# Substitutions in a nanobody against Lutispora saccharofermentans CheW

Target, the chemotaxis protein CheW: MNYTDKNNQFVVFELDNEEYGIDILRVKTIEKMSNITRVPKTALYIKGVINLRGEIVPIIDLREKFNLDKKEESENTRIIIVYVDDINVGLIVDSASKVIEISNDMIELPPESLGNTEQNNIYGIGKVDDKIITLLDVKKLLNV

Starting nanobody (VHH): EVQLVESGGGLVQAGGSLRLSCVASGIDFDDHLMAWYRQPPGNERDWVATIGADSEFYADSVKGRFTVSRDNAKNTLYLQMNSLEPEDTATYYCWDSFRRIWGQGTLVTVSS

Structure prediction before any mutation:
């Protein structure tokens, strides 16, 4: 009850063997891959749309958005449905396998070396058990 | 009034099984993320398992022993705990990410 407004929990996912996190409060749900309908004349990282129980949801290929190498779909591939400002968007990731809590004092501003073209997508850098988790800002990622 | 109520806790011998339930009142479940957490005596709250629409994932310490499931028609989240160990002793809480609410907890005690 007292804890509903203090949530430092992140869904952790992988892209190219690197760990990323999204604030769990921005995650509506997590789906297995489904057939994606391509939509012409969209940004290159827009893979297409899916019909999610009657709602048309655009799907972003995060590997393409981050200029990473293409990877074949696997049994671990997931679509993370994020929700911000009444917008549902699916994010294709290599896997999504855990939830962690990262206290605010373990979250650092991103280094300036990460300040290239996609720097505005980074909320912070979390340190957990000698691993680094890049925390994404979903609102900036979606340009909303 | 919206609340989550856990049940099914109790005393069990090591190697035993328990099934926890989390029933929502005042709301309908949907496919939003829900989770189980636990707080061992004198320790901080630990994540146990999360369930999405058709995905489940578990903390390493419970993989293969615990299974999370949901029945949206009954507004109920379940945690099946098998092969219980004394280290599983904790108060178990369910959490609804969409409504940002916690249950009151149910105590599980595993004796050797």
């Amino acid at each position: 009850m007292n804890y509903t407004d203090k949530n430092n929990q992140f869904v952790v996912f992988e892209l190219d063997n690197e760990e990323y996190g999204i604030d769990i409060l921005r995650v509506k749900t997590i789906e297995k891959m489904s057939n994606i309908t391509r939509v012409p004349k969209t940004a290159l990282y827009i893979k297409g749309v899916i019909n999610l129980r009657g709602e048309i949801v655009p799907i972003i290929d995060l590997r393409e958005k981050f200029n990473l190498d293409k990877k074949e779909e696997s049994e671990n591939t997931r679509i993370i449905i994020v929700y911000v400002d009444d917008i549902n968007v699916g994010l294709i990731v290599d896997s999504a396998s855990k939830v962690i809590e990262i206290s605010n004092d373990m979250i650092e501003l991103p280094p300036e070396s990460l300040g290239n073209t996609e720097q505005n997508n980074i909320y912070g850098i979390g340190k957990v058990d000698d691993k680094i988790i890049t925390l994404l800002d979903v609102k900036k990622l979606l340009n909303v | 009034e919206v609340q989550l109520v856990e049940s099914g806790g109790g005393l069990v011998q090591a190697g035993g099984s328990l099934r926890l339930s989390c029933v929502a009142s005042g709301i309908d479940f949907d496919d939003h993320l829900m989770a189980w957490y636990r707080q061992p005596p004198g320790n901080e709250r630990d994540w146990v398992a999360t369930i999405g629409a058709d995905s489940e994932f578990y903390a390493d310490s419970v993989k293969g022993r615990f299974t999370v499931s949901r029945d949206n028609a009954k507004n109920t989240l379940y945690l099946q705990m098998n092969s219980l160990e004394p280290e599983d002793t904790a108060t178990y809480y369910c959490w609804d990410s969409f409504r940002r609410i916690w249950g009151q907890g149910t105590l599980v005690t595993v004796s050797s």

The site centred on a CheW strand running from Lys28 to Glu31. Around it lay helical Ile24 and Leu25, the loop residues Val27, Lys32 and Arg53, and other strands carrying Gln9, Arg78, Tyr83 and Ala96 to Val99. The nanobody faced this surface with its three complementarity-determining loops (CDRs) and part of its framework. Numbering is sequential along each chain and follows no antibody scheme.

All structures and binding effects here were model predictions, so experiments might show something different.

## 1. S55N

What S55N did to predicted binding, relative to the starting design, was reduce it greatly. The nanobody's Ser55, in CDR2, had rested against CheW Ile30 and formed a hydrogen bond with CheW Arg78. The mutant could not be placed reliably on the target, so its contacts were unknown. Asparagine is also polar, but its amide is larger than a hydroxyl and may have been unable to meet the arginine in the same way.

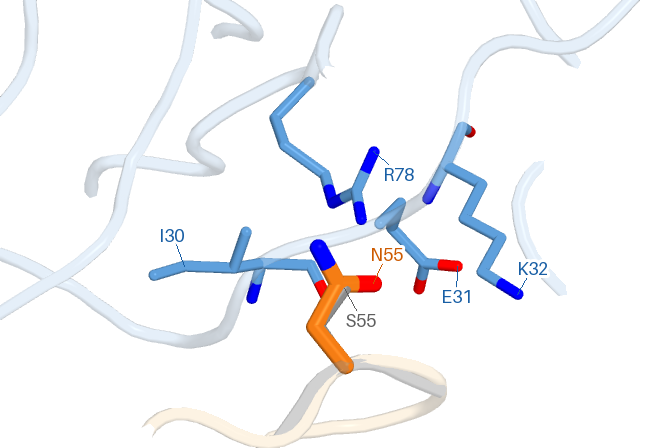
S55N laid onto the earlier design's pose near CheW Ile30 and Arg78, with the old side chain in gray, the new one in orange and target residues in blue. Throughout, dashed lines are the polar contacts of just the one model drawn; the discussion ignores those that don't recur across predictions.

## 2. D54Y

Relative to the running best, still the starting design, D54Y weakened the predicted association with the target. Asp54 in CDR2 had touched CheW Glu31 and Lys32 and hydrogen-bonded to the backbone of that lysine. It also held a negative charge close to the glutamate's, which would ordinarily be unfavorable. Tyrosine removed the repulsion, but no trustworthy pose emerged. At this stage the aspartate's hydrogen bond may have been worth more than its charge cost.

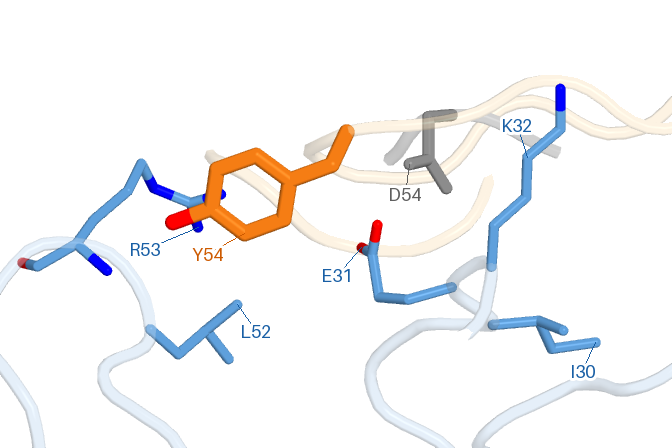
D54Y with CheW Ile30, Glu31, Lys32 and Arg53.

## 3. D54E

It seemed that D54E left the computed affinity for the target lower. Glutamate kept the charge of the nanobody's Asp54 but carried it one carbon farther out, and the mutant's position on CheW was again uncertain. With both replacements faring worse, charge alone seemed a poor explanation. The short reach of aspartate toward the backbone of CheW Lys32 probably helped to seat this version of CDR2.

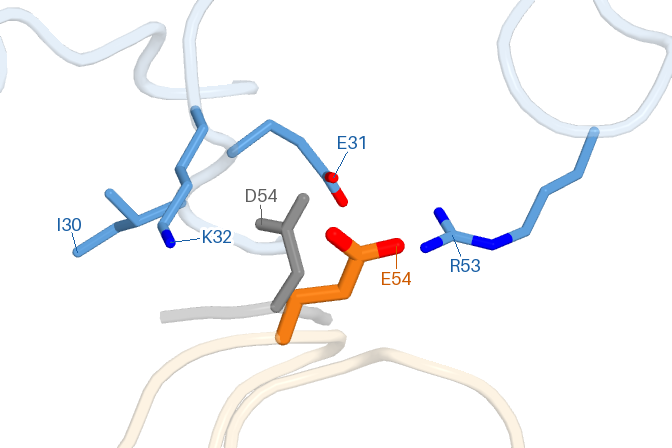
D54E beside CheW Glu31 and Lys32.

## 4. H32L

Following H32L, the nanobody was predicted to bind the target more tightly, and this mutant became the running best. His32 in CDR1 had lain against CheW Lys28, and leucine did the same, while the nanobody's Ser55 lost its contact with CheW Ile30. Leucine can suit the hydrocarbon stem of a lysine, but no new contact appeared to account for the improvement.

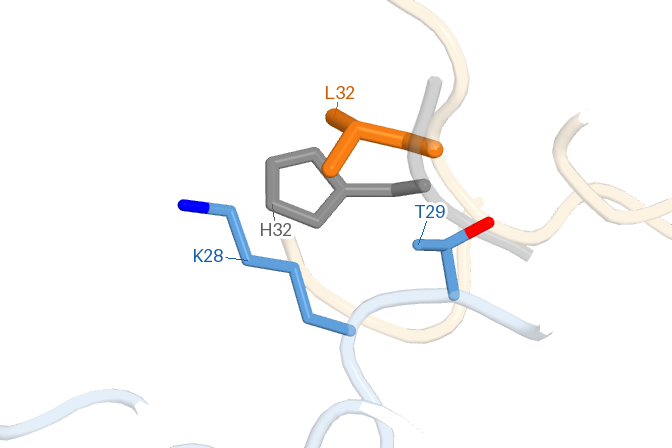
H32L next to CheW Lys28 and Thr29.

## 5. L33Y

On the modelled evidence, L33Y was a large loss for binding. Leu33 in CDR1 had nestled among CheW Ile24, Val27, Thr29 and Ile30, with its backbone hydrogen-bonded to that of CheW Lys28. The tyrosine mutant yielded no dependable pose. A long, rigid ring tipped with a hydroxyl was probably a poor match for this mostly nonpolar patch, and a misfit there could also have strained the backbone pairing.

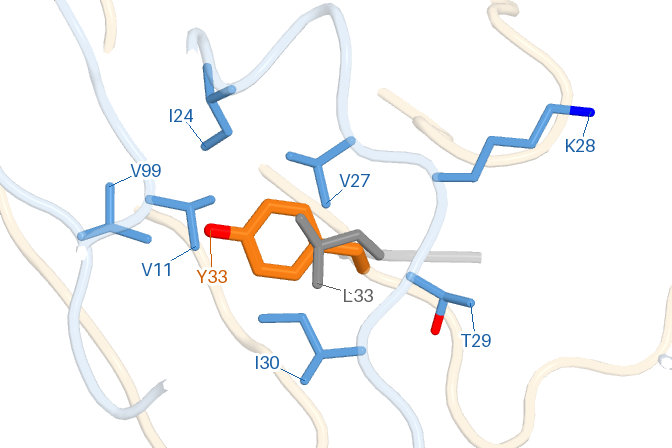
L33Y among CheW Ile24, Val27, Lys28, Thr29 and Ile30.

## 6. G52A

The effect of G52A on predicted binding, relative to the running best, was to improve it greatly, and the substitution was carried forward with H32L. Gly52 in CDR2 had only grazed CheW Thr29 and Ile30, whereas alanine made proper contact with the isoleucine. Nearby, the backbone of the nanobody's Asp54 gained hydrogen bonds to the backbone of CheW Ile30 and to CheW Arg78.

Other contacts shifted too. Framework Trp47 left CheW Lys98 and met CheW Gln9, while the nanobody's Leu33 and Arg100 lost touch with CheW Ile30 and Leu25, respectively. The added methyl group probably filled a small gap. Because alanine allows fewer backbone conformations than glycine, it may also have held CDR2 in a shape suited to pairing with the target strand.

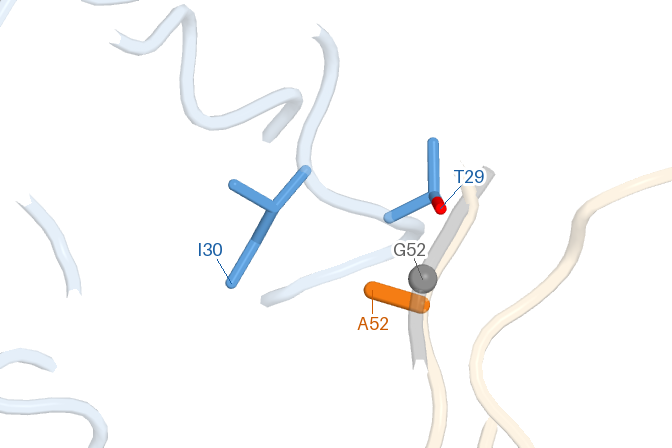
G52A beside CheW Thr29 and Ile30.

## 7. F98W

Compared with the running best, F98W did not appreciably alter the predicted association with the target, and it was not kept. Phe98 in CDR3 had leaned on CheW Lys28 and Tyr83, and tryptophan had the same partners. Contacts appeared between the nanobody's Leu33 and CheW Thr29, and between framework Arg45 and CheW Tyr3, without evident benefit. The position apparently had room for a larger ring but little use for it.

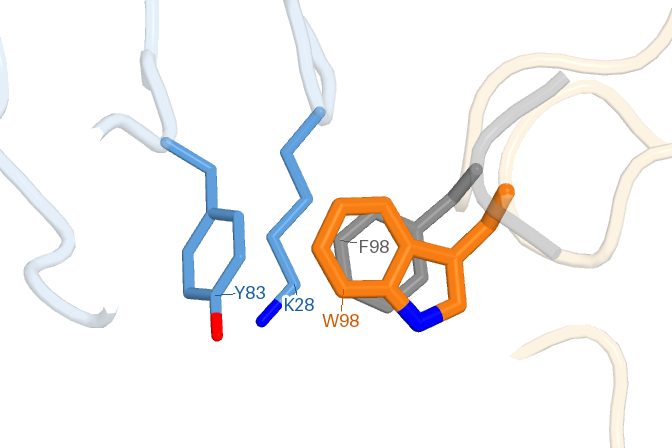
F98W with CheW Lys28 and Tyr83.

## 8. L33Q

L33Q appeared to leave the computed affinity for the target far lower. In the running best, the nanobody's Leu33 touched CheW Ile24 and Val27 and kept its backbone pairing with CheW Lys28. With glutamine, the complex could not be modelled with confidence. Glutamine is close to leucine in size, so bulk was unlikely to be the only concern here. Burying an amide against aliphatic side chains would strip it of water without supplying good hydrogen-bond partners.

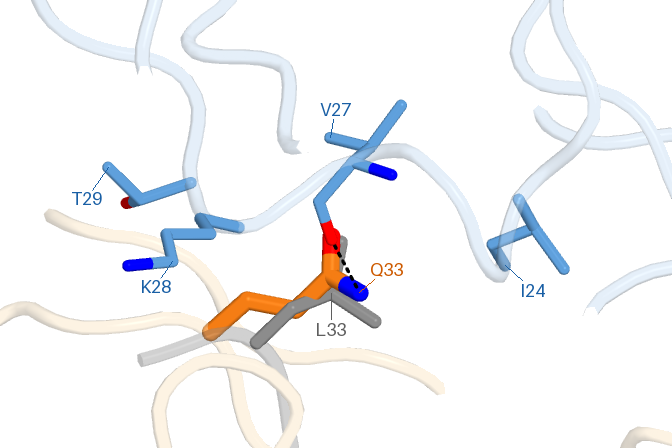
L33Q near CheW Ile24, Val27, Lys28 and Thr29.

## 9. L32H

After L32H, the nanobody was expected to bind about as tightly as the running best, which therefore kept its leucine. This substitution restored the original CDR1 histidine, and either residue lay against CheW Lys28. The nanobody's Leu33 picked up CheW Thr29, and its Arg100 regained CheW Leu25. Leucine's earlier advantage was no longer evident with Ala52 in the nanobody, perhaps because a better-seated CDR2 made this contact less important.

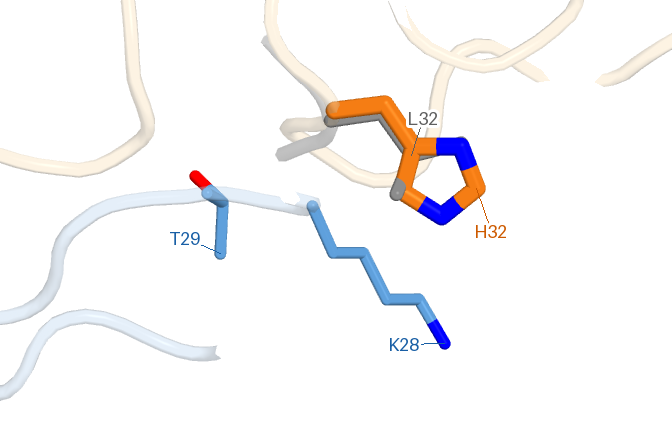
L32H alongside CheW Lys28 and Thr29.

## 10. A53M

As modelled, A53M was a severe loss for binding. Ala53 in CDR2 had sat close to the target strand, touching CheW Glu31 and using its backbone to hydrogen-bond with CheW Thr29 and the backbone of CheW Ile30. No reliable arrangement was found for the methionine mutant. Such bonds require the chains to approach closely, and a long side chain plausibly held them apart.

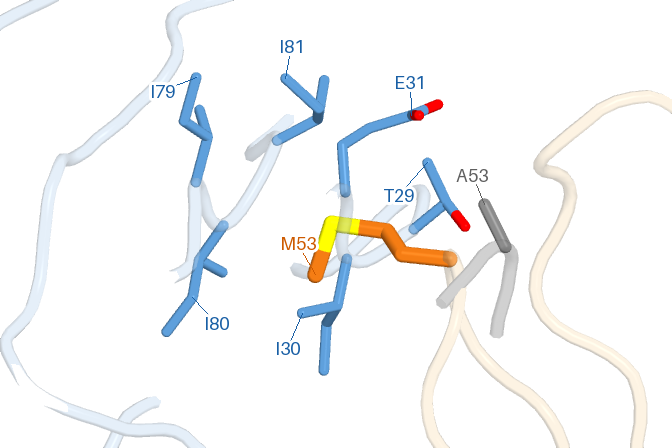
A53M laid onto the earlier design's pose, with CheW Thr29, Ile30, Glu31 and Ile79 to Ile81.

## 11. L33W

What L33W did to predicted binding, relative to the running best, was reduce it sharply. Tryptophan at this CDR1 position reached CheW Val11, Ile24, Thr29, Ile30 and Val99, a wider spread than leucine had covered. However, it lost the contact with CheW Val27 and the backbone pairing with CheW Lys28, and the nanobody shifted on the target.

The hydrogen bonds from the nanobody's Asp31 to CheW Thr29 and from framework Tyr37 to CheW Gln9 disappeared, as did the contact between the nanobody's Leu32 and CheW Lys28. Its Trp47 and Asp60 now met CheW Glu101, the aspartate forming a backbone hydrogen bond but also bringing like charges together. The large ring seemed to have won its nonpolar contacts by levering the nanobody out of register with the strand.

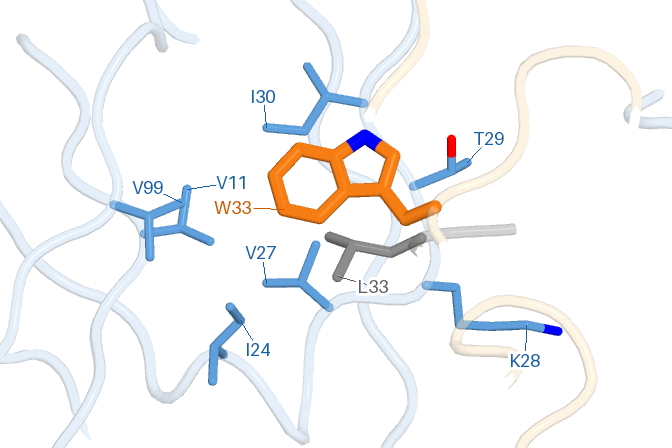
L33W amid CheW Val11, Ile24, Val27, Lys28, Thr29, Ile30 and Val99.

## 12. S97N

Relative to the running best, S97N strengthened the predicted association with the target, and it was retained alongside H32L and G52A. The nanobody's Ser97, in CDR3, had scarcely reached CheW Ile24 and Leu25. Asparagine formed hydrogen bonds to the backbone of CheW Ile24 and Val27. The nanobody's Arg100 also settled against CheW Leu25 and hydrogen-bonded to its backbone. Backbone groups near the end of a helix often lack partners, and the longer amide probably reached groups that serine could not.

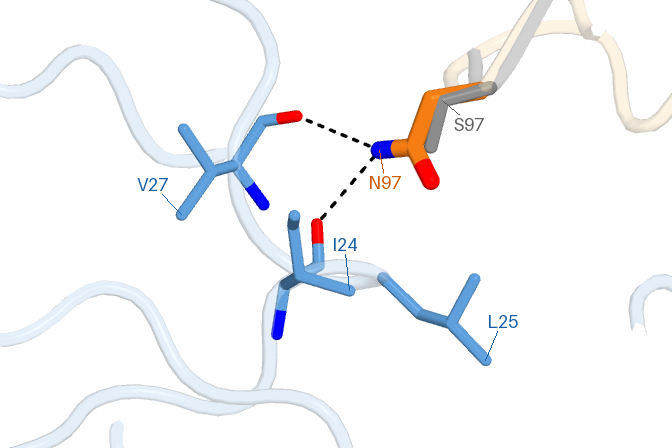
S97N by CheW Ile24, Leu25 and Val27.

## 13. F98Y

It seemed that F98Y left the computed affinity about where it was, and the running best was unchanged. Tyrosine in CDR3 preserved phenylalanine's contacts with CheW Lys28 and Tyr83. It added a hydrogen bond to that target tyrosine involving the backbone, and the nanobody's Arg100 bonded to the same residue. These bonds may merely have replaced ones to water. All the aromatic side chains tried here served about equally well.

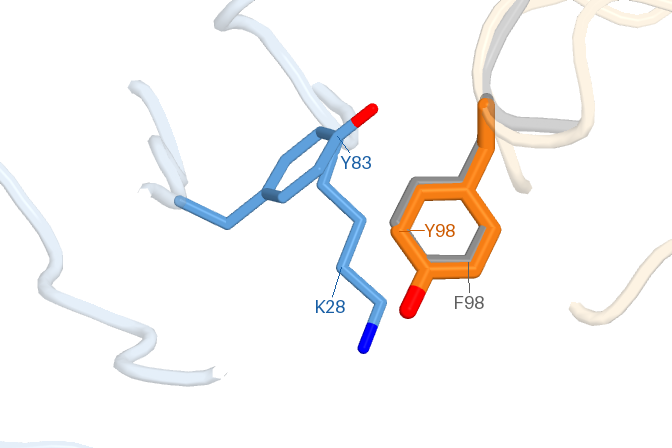
F98Y with CheW Lys28 and Tyr83.

## 14. D54Y

With D54Y made on the current running best, the nanobody was predicted to bind about as tightly as before, and aspartate stayed. Tyrosine kept the CDR2 backbone bonds to CheW Ile30 and Arg78 and still touched CheW Glu31 and Lys32. The repulsion with the glutamate vanished, but so did the hydrogen bond to the lysine's backbone. The nanobody's Ser55 lost its bond to CheW Arg78, while framework Glu44 met CheW Lys6.

The same substitution had been harmful in the starting design. The backbone bonds that arrived with G52A may have made the loop less dependent on this side chain, although H32L and S97N had also been added in the meantime.

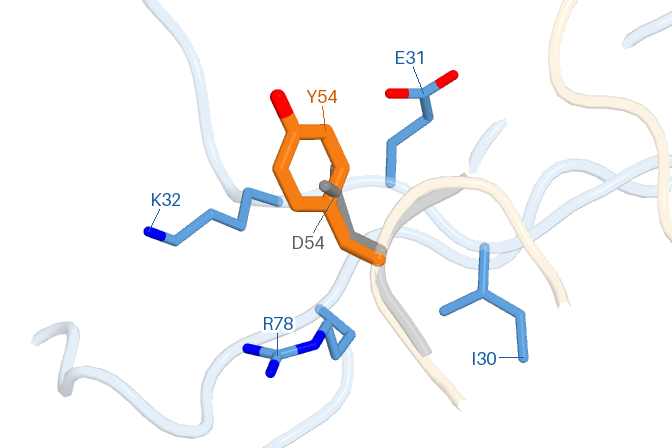
D54Y with CheW Ile30, Glu31, Lys32 and Arg78.

## 15. D31H

By the predictions, D31H was neutral for binding, and it was not adopted. Asp31 in CDR1 had formed a salt bridge with CheW Arg53 and a backbone hydrogen bond to CheW Thr29. Histidine kept the backbone bond, and it both touched and hydrogen-bonded to the arginine. Meanwhile the nanobody's Asp30 took over the salt bridge, which probably cushioned the loss of the neighbouring charge.

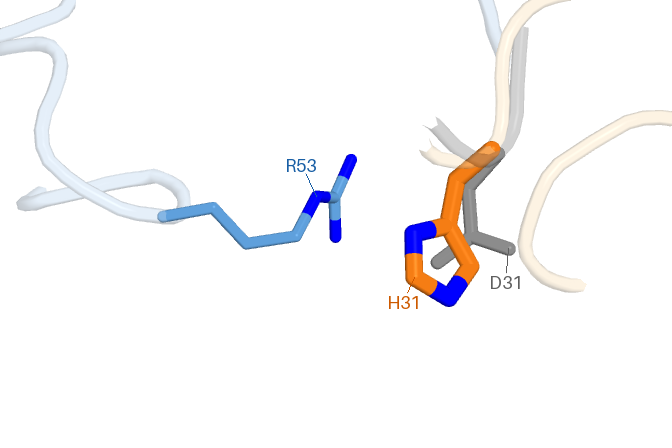
D31H next to CheW Arg53.

## 16. S55W

The effect of S55W on predicted binding, relative to the running best, was to reduce it. The nanobody's Ser55 was by now touching CheW Ile30 again, and tryptophan kept that contact but gave up the hydrogen bond to CheW Arg78. The nanobody's Asp54 lost its bond to the backbone of CheW Lys32, and framework Trp47 parted from CheW Gln9. The repulsion with CheW Glu31 passed from the nanobody's Asp54 to its Asp31. Together with the asparagine mutant, this suggested that a small hydroxyl suited the position better than larger groups, polar or aromatic.

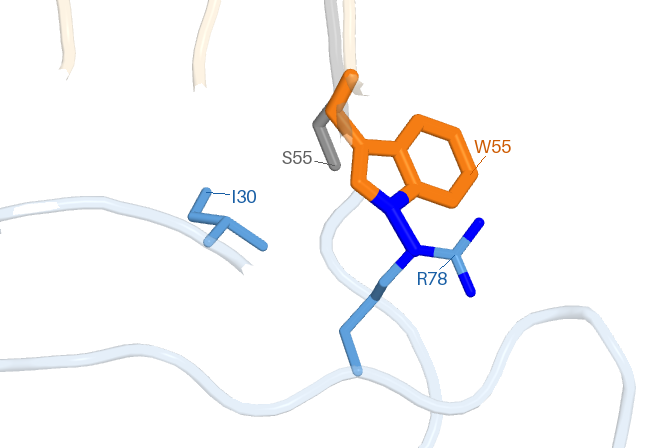
S55W beside CheW Ile30 and Arg78.

## The best design and what CheW favors

The best design combined H32L, G52A and S97N, had a confidently modelled interface and was predicted to bind far better than the starting nanobody.

Final sequence: EVQLVESGGGLVQAGGSLRLSCVASGIDFDDLLMAWYRQPPGNERDWVATIAADSEFYADSVKGRFTVSRDNAKNTLYLQMNSLEPEDTATYYCWDNFRRIWGQGTLVTVSS

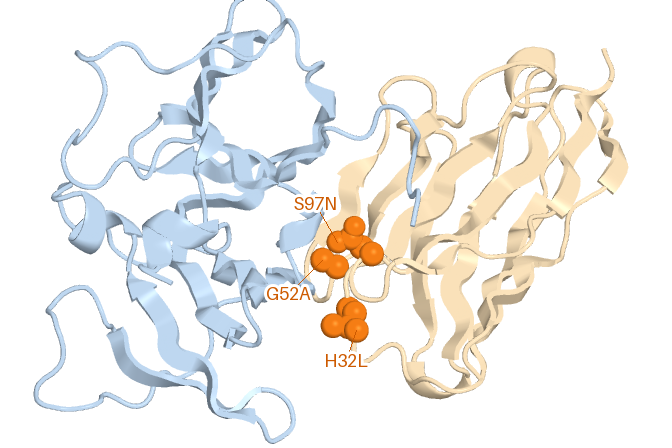
The whole final complex, with CheW in pale blue, the nanobody in pale orange and the side chains that differ from the start as orange spheres.

The predictions favored a binder that lay close along the CheW strand from Lys28 to Glu31, paired to it through the backbones of nanobody residues 33, 53 and 54. In CDR2 this called for small side chains: Ala52 against CheW Ile30, Ala53 beside the strand and Ser55 bonding to CheW Arg78. In CDR1, the compact, nonpolar Leu33 suited CheW Ile24 and Val27. In CDR3, the amide of Asn97 supplied partners for the backbone of those same target residues. The nanobody's Tyr37, Trp47 and Phe57 covered CheW Gln9 and the Ala96 to Val99 strand, though they were never varied.

The modelled interface was more permissive elsewhere. Nanobody position 98 accepted any of the aromatics tried, and position 31 accepted histidine with Asp30 available to pair with CheW Arg53. Position 32 tolerated histidine, and position 54 tyrosine, only in the improved designs. The substitutions to avoid, according to the predictions, were aromatic or polar replacements for the nanobody's Leu33 and larger side chains at its positions 53 and 55. Added contact area was a poor trade when it cost the backbone pairing with the target.